Side-chain requirements of an antibody site on a Streptomyces finlayi membrane protein

An arginine projecting from a helix was the most distinctive residue of the site, which also spanned strands rich in small side chains and proline-bearing loops. The target was a membrane protein from Streptomyces finlayi, possibly a single domain of it, and the binder was an antibody Fv.

Target sequence: MPVVLTVFITALQAALWGYARNLAQSAAREGVTAGRMYGAGPGAGAAQARSVLKRRAGTNLTGHAVSTAGSSPNLIRITVTGRAQSLVPGIPDWPVTAQASGEVERWTVPQ

Starting Fv: VH: EVQLVESGGGLVQPGGSLRLSCSASGFTFDDYDMHWVRQVPGKGLVWISFTSADGSETAYADSVRGRFIISRDNAKNTLYLEMNNLRGEDTAVYYCARIDPEGGDWGQGTLVTVSS VL: DIQLTQSPDSLAVSLGERATINCKSSQSLSDIYSGKSMLNWYQQRPGQPPRLLIHWGSTRASGVPDRFSGSGFGTDFTLTITSLQAEDVAIYYCQQLDDNRATFGQGTKLEIK

The predicted pose of the binder on its target:
């Protein structure tokens, strides 16, 4: 019984961590998609990433922050940080970092 | 190059108010989150407040919540800190900072002294 | 809130020698998958604003000499300064960011012995 419960809690914890990581990565990618559009920029990307987090994070990804550092006129880089929920009493929530980048869309063919 | 220049510091009486400004140049201001950090002379750095790149989100340290108001005017590339009901413990150098998970750039600071 | 505690509060080190500054956080700052740690190191010389030295736990910022290095994982982080020079006299801070809130260590004053 203790072994079965431990295996179950460990599996569930891994699933929650993976879900939180996927949320952070999705937010970062959607941020890049928004920010790389012609005329948009890193700030628009960050706003989109924050919007995704507000809608989807809930208790699964907490303490989240969005960074545009490393962005340039030609490159959008969005970093999302946060913490995944821990199911184990006494163990703090796990840090999660996700990053995405993309080149700014240009007026060129086939671009 | 990134430049952040704070202004508006000075001497004020307890219970008084003061508004700090930070003029930004050398980067696209509205692409970045902004922070205020203070430092009592001879002491360490203490985070005060945050505003998101578009100004839609804010956060405050517990010591200033309800008394300080952060805002930004992206058309003027300027960050603000409105400080109300000032106390002696608010005496510090106030820095405007561009902070994110990779660290950031800081202004030179402006001194606020709260003294009766 | 995540607390950062530095040690020592001050140290004096001879020119050319090694200085070691520790920063301990109340919670892990490290993503096991990426290997990245959300911890930065700053240098503040007298009368100047802070200057970024190390970001992501171990990556030197642009223009920072090789004698500065950061290491650590989880809750324990170290800034190491080798071949100490006179211009390294400063206060050093560690910093983390969580929920858009930055937290700094109390600072470590480095002096020449």
């Amino acid at each position: 019984m203790p072994v079965v419960l431990t295996v179950f809690i460990t599996a569930l914890q891994a699933a929650l961590w993976g879900y939180a990581r996927n949320l952070a990565q999705s937010a970062a990618r959607e941020g890049v998609t928004a920010g790389r559009m012609y005329g948009a920029g890193p700030g628009a990307g960050a706003a989109q990433a924050r919007s995704v987090l507000k809608r989807r994070a809930g208790t699964n990804l907490t303490g989240h922050a969005v960074s545009t550092a490393g962005s340039s006129p030609n490159l959008i880089r969005i970093t999302v940080t946060g913490r995944a929920q821990s199911l184990v009493p006494g163990i703090p929530d796990w840090p999660v970092t996700a990053q995405a980048s993309g080149e700014v869309e240009r007026w060129t063919v086939p671009q | 190059e990134v430049q952040l220049v704070e202004s508006g510091g000075g001497l004020v009486q307890p219970g008084g108010s003061l508004r700090l400004s930070c003029s930004a140049s050398g980067f696209t201001f509205d692409d970045y989150d902004m922070h205020w950090v203070r430092q009592v002379p001879g002491k360490g750095l203490v985070w005060i407040s945050f505003t998101s790149a578009d100004g839609s989100e804010t956060a405050y340290a517990d010591s200033v919540r309800g008394r300080f108001i952060i805002s930004r005017d992206n058309a003027k590339n300027t960050l603000y800190l409105e400080m109300n009901n000032l106390r002696g413990e608010d005496t510090a150098v106030y820095y405007c900072a561009r902070i994110d998970p990779e660290g950031g750039d800081w202004g030179q600071g402006t001194l606020v002294t709260v003294s009766s | 809130d995540i607390q950062l505690t530095q040690s020592p509060d001050s140290l004096a080190v001879s020119l050319g020698e090694r200085a070691t500054i520790n920063c301990k956080s109340s919670q892990s700052l490290s993503d096991i998958y990426s290997g990245k740690s959300m911890l930065n190191w700053y240098q503040q010389r007298p009368g100047q604003p802070p200057r970024l030295l190390i970001h992501w736990g171990s990556t030197r910022a642009s223009g920072v000499p090789d004698r500065f290095s950061g290491s650590g994982f989880g809750t324990d982080f170290t800034l190491t300064i080798t071949s100490l020079q006179a211009e390294d006299v400063a206060i050093y801070y560690c910093q983390q960011l969580d929920d858009n809130r930055a937290t700094f260590g109390q600072g470590t004053k480095l002096e020449i012995k």

All structures and effects were computed, with each outcome obtained by comparing predicted interfaces, and nothing was measured. Numbering is sequential along each chain. Antibody residues carry the prefix VH or VL, and unprefixed residues belong to the target.

The helical arginine, R50, initially formed a salt bridge with VH D33. Further ion pairs joined K54 to VH E57, R77 to VH E102, R21 to VL D31 and R83 to VL D98. The starting Fv served as the running best until bettered.

The first mutant combined VH D33S, VH E102I and VL D31F, and predicted affinity decreased sharply. The replacements removed the carboxylates paired with R50, R77 and R21, and no reliable binding pose emerged. Lost charge complementarity was a plausible cause, although it could not be traced to any one position.

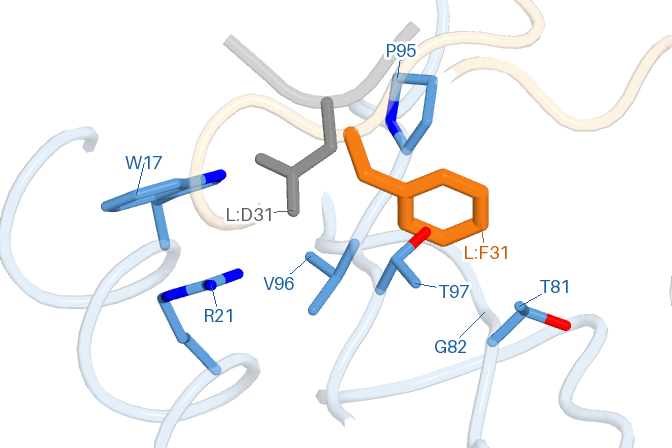
VL D31F, laid onto the earlier pose near W17, R21, V96 and T97, with the old side chain gray, the new one orange and target residues blue. Dashes in these pictures mark polar contacts in a single prediction; the text counts only contacts that most of the models share.

VH D31W, in CDR-H1, was predicted to improve binding greatly. The aspartate had touched P42 and hydrogen-bonded to the G43 backbone. Tryptophan gave up that bond, kept the P42 contact and a backbone hydrogen bond to T68, and reached S71 and S72. Its broad ring probably covered this uncharged surface more fully. The mutant became the running best.

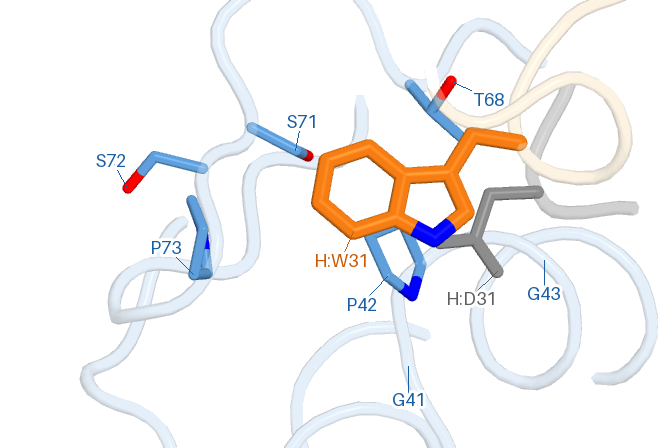
VH D31W with P42, G43, T68, S71, S72 and P73.

With VH S52G, VH A53V and VL S30G, predicted affinity fell steeply. The two VH residues had only grazed R50, and VL S30 had grazed P95. The mutant could not be docked with confidence, which the loss of such marginal contacts did not explain. The glycines may have loosened their loops, or valine may have crowded the helix.

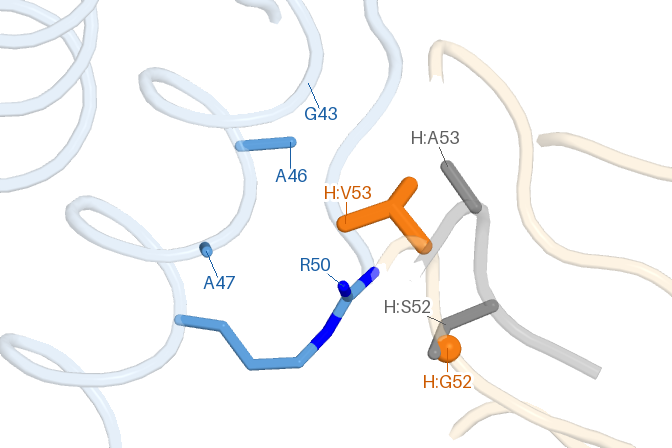
VH S52G and VH A53V beside G43, A46, A47 and R50.

Combining VH P101L, VL D31E and VL N100D increased predicted affinity. In CDR-H3, leucine extended the proline's contact with S67 across T79 and T81, whose methyl groups suit an aliphatic partner. VL E31 kept the R21 salt bridge and added contact with P95. VL D100, where asparagine had only brushed H64 and A65, paired with R50 and hydrogen-bonded to the V66 backbone. Elsewhere, VL M38 met T81, while VH E57 lay less closely against K54. All three replacements were carried forward, with their separate contributions unresolved.

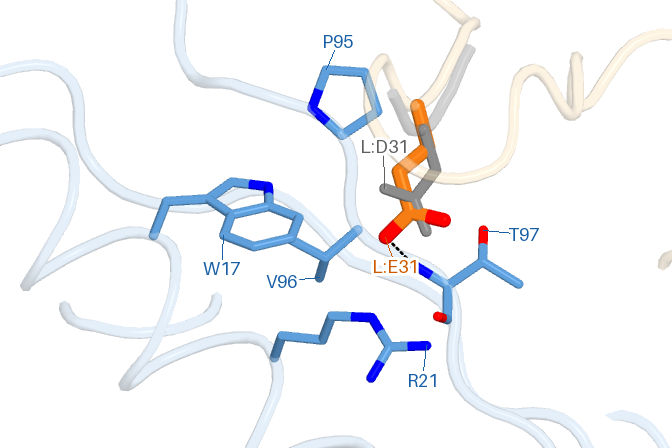
VL D31E with W17, R21, P95, V96 and T97.

VH W31N was predicted to impair binding. Tryptophan had by now spread over P42, S71, S72 and P73, whereas asparagine held only P42 and lost the backbone bond to T68. The VH E102 salt bridge with R77 and a VL S28 backbone bond to R83 also disappeared. Since both aspartate and asparagine fared worse, size and ring surface seemed to matter more than removal of charge. Tryptophan stayed.

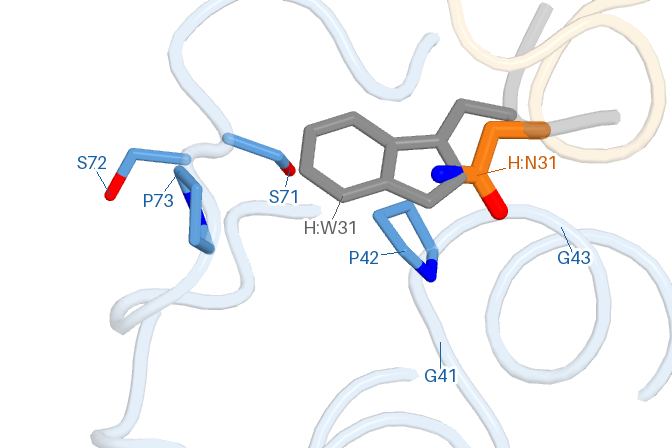
VH W31N with P42, G43, S71, S72 and P73.

A mutant bearing VH A53Y, VH L101A and VL S30A showed a large decrease in predicted affinity. No dependable pose was obtained. Alanine could hardly span S67, T79 and T81 as leucine had, and tyrosine may have been too bulky beside G43. VL S30 had made only faint contact with P95. Both mutants altering VH A53 also altered VL S30, so these positions could not be judged separately.

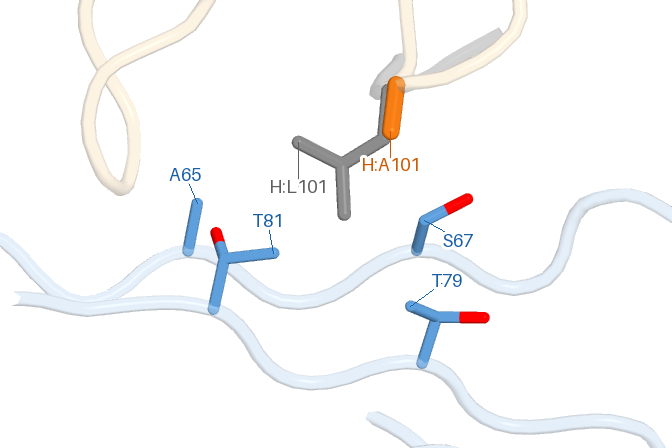
VH L101A, laid onto the earlier pose, with A65, S67, T79 and T81.

VH L101F, VL Y33N and VL D98E together left predicted affinity essentially unchanged. Phenylalanine retained the leucine's partners and added A65, and the longer VL E98 turned a faint approach to R83 into a salt bridge. However, VL N33 lost the tyrosine's contact with W17, and VL D100 lost its bond to V66. Gains and losses may have cancelled, and the running best stood.

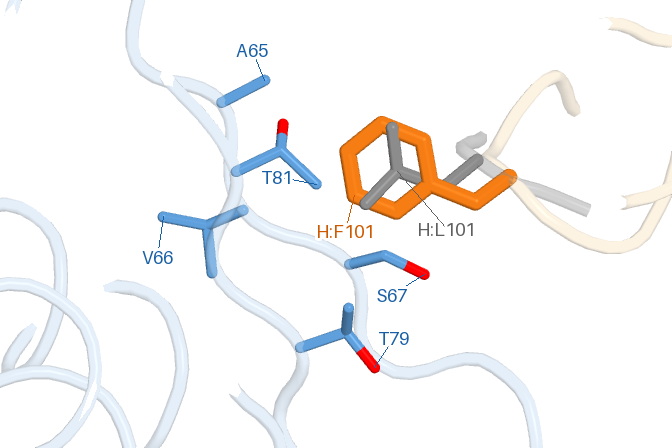
VH L101F over A65, V66, S67, T79 and T81.

The combination of VH Y32Q, VH D100S and VL Y33F was predicted to impair binding severely. Direct contacts changed little: VH Q32 no longer skimmed S71, VH S100 no longer skimmed A69, and VL F33 still rested against W17. The clearest loss was indirect, the salt bridge from VH E102 to R77. The VH replacements may have disturbed loop conformation, but the contacts did not account for so large an effect.

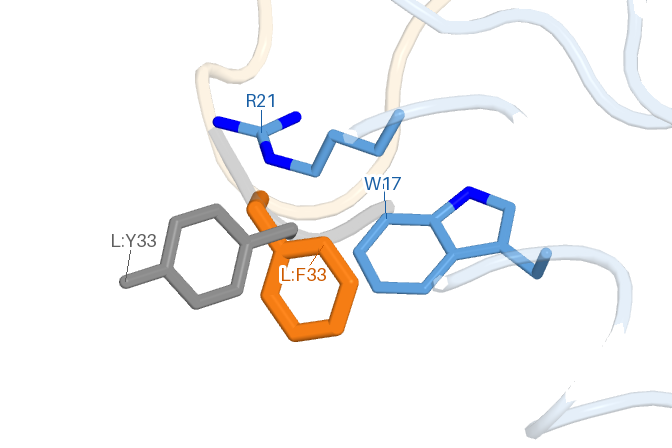
VL Y33F beside W17 and R21.

VL K36A made no appreciable difference to predicted affinity. Neither lysine nor alanine held a persistent target contact, so this CDR-L1 side chain appeared to lie outside the working interface. It was left as lysine.

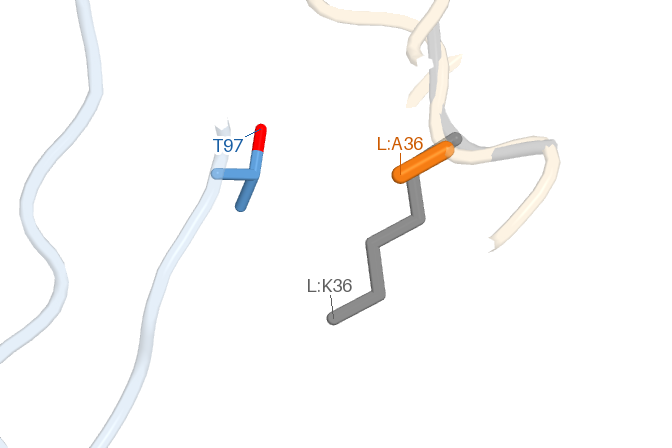
VL K36A near T97.

Predicted affinity was likewise unmoved by VH D30N, which was not retained. Both residues merely brushed G43, suggesting that charge mattered little at this edge.

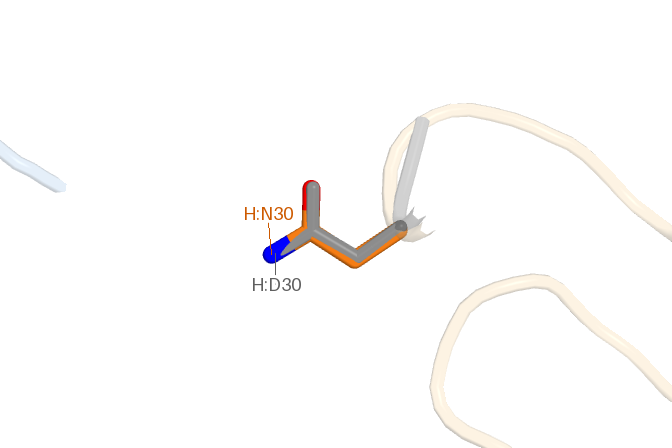
VH D30N, with no target residue close enough to be drawn.

When VH D33E, VH E102F and VL M38Y were introduced, predicted affinity dropped markedly. VH E33 still paired with R50. VH F102 lay against S67 and A69 but could not form the R77 salt bridge, and VL Y38 kept T81 while exchanging P95 for T97. VH L101 and VL W56 both lost T79, and VL D100 lost its V66 bond, suggesting that the larger side chains had shifted the fit against the strands.

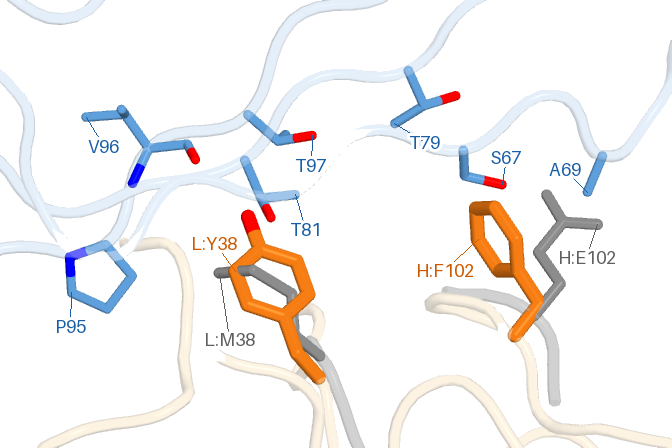
VL M38Y and VH E102F with S67, A69, T79, T81, P95 and T97.

VH D33E and VH E102F, this time with VL K36G, were predicted to weaken binding greatly. The R50 pair again survived, and VH F102 kept only A69. VL W56 lost T79 and VL D100 lost V66, although VH D100 gained a hydrogen bond to S67. VL G36, like the lysine, had no lasting contact. The shared VH replacements were therefore the likely cause, with loss of the R77 salt bridge the simplest explanation, though neither was tested alone.

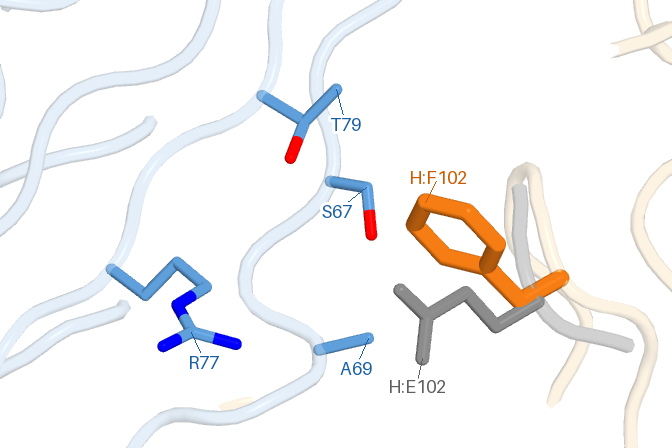
VH E102F with S67, A69, R77 and T79.

VH G103L, VL E31D and VL M38S were together predicted to improve binding. Leucine gave A69 a nonpolar partner where glycine had offered none. The restored VL D31 kept V96 and T97 but lost P95 and the R21 salt bridge, and VL S38 relinquished the methionine's contacts with T81 and P95. Elsewhere, VH D100 hydrogen-bonded to S67 and the T68 backbone, and VL I2 met R83 as VL S28 lost its bond there. Better seating of CDR-H3 may have outweighed the losses, although no replacement was isolated. This mutant became the running best.

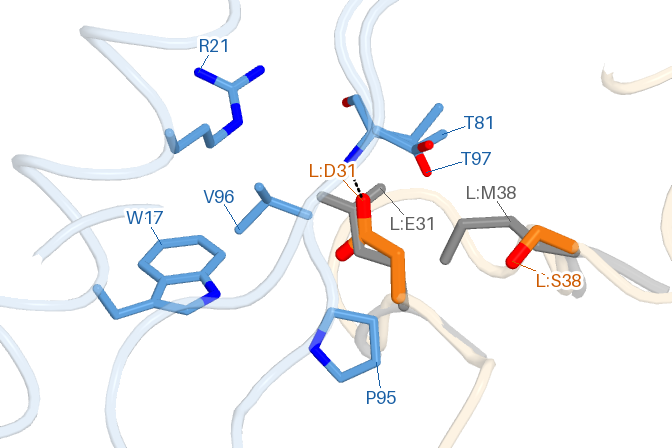
VL E31D and VL M38S with W17, R21, T81, P95, V96 and T97.

VH L103I had a negligible effect on predicted affinity. Isoleucine covered A69 as leucine had, implying that either aliphatic shape sufficed, and leucine was kept.

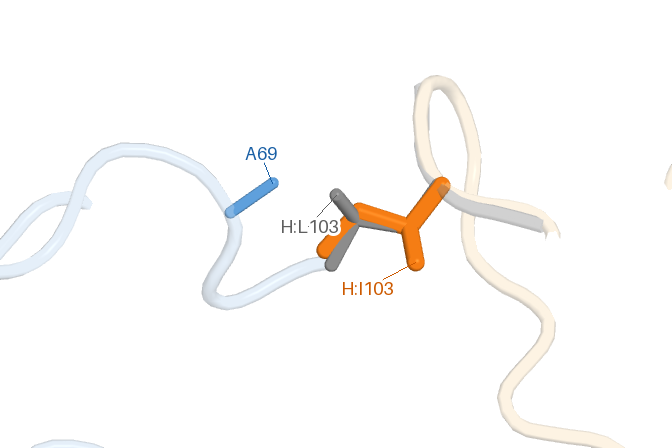
VH L103I beside A69.

VL Y33F, made alone, neither increased nor decreased predicted affinity appreciably and was not adopted. Both rings lay against W17 and R21, so the hydroxyl appeared dispensable. This also pointed to the VH replacements as the source of the earlier decline with VH Y32Q and VH D100S.

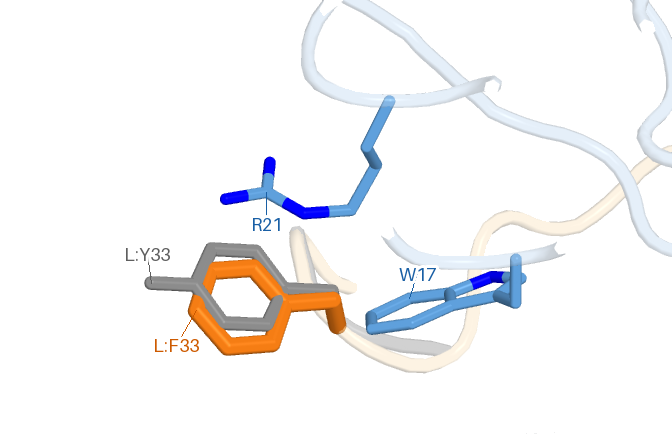
VL Y33F with W17 and R21.

The best design overall thus differed from the start by VH D31W, VH P101L, VH G103L, VL M38S and VL N100D. Its interface was modelled with confidence, and its predicted affinity was far higher.

Final Fv: VH: EVQLVESGGGLVQPGGSLRLSCSASGFTFDWYDMHWVRQVPGKGLVWISFTSADGSETAYADSVRGRFIISRDNAKNTLYLEMNNLRGEDTAVYYCARIDLELGDWGQGTLVTVSS VL: DIQLTQSPDSLAVSLGERATINCKSSQSLSDIYSGKSSLNWYQQRPGQPPRLLIHWGSTRASGVPDRFSGSGFGTDFTLTITSLQAEDVAIYYCQQLDDDRATFGQGTKLEIK

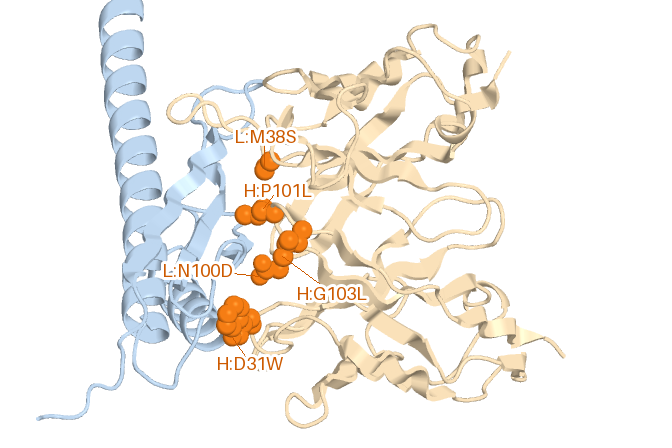
The whole final complex, with the target pale blue, the Fv pale orange and side chains differing from the start as orange spheres.

Taken together, the predictions favored nonpolar coverage of the target's small residues, bordered by acidic partners for its basic ones. The best-supported preference was tryptophan at VH 31, over P42 and the S71–P73 loop. Evidence from combined replacements favored a sizeable hydrophobic residue at VH 101 for S67, T79 and T81, and an aliphatic one at VH 103 for A69. Either tyrosine or phenylalanine at VL 33 served W17 and R21. The best design placed carboxylates at VH 33 and VL 100 for R50, VH 57 for K54, VH 102 for R77 and VL 98 for R83, whereas a salt bridge to R21 was not essential. The predictions disfavored a small polar residue at VH 31. They also disfavored, though only in combinations, hydrophobic replacements of VH E102 and changes to VH Y32, VH D33, VH S52, VH A53, VH D100 and VL S30, several of which made only light contact with the target.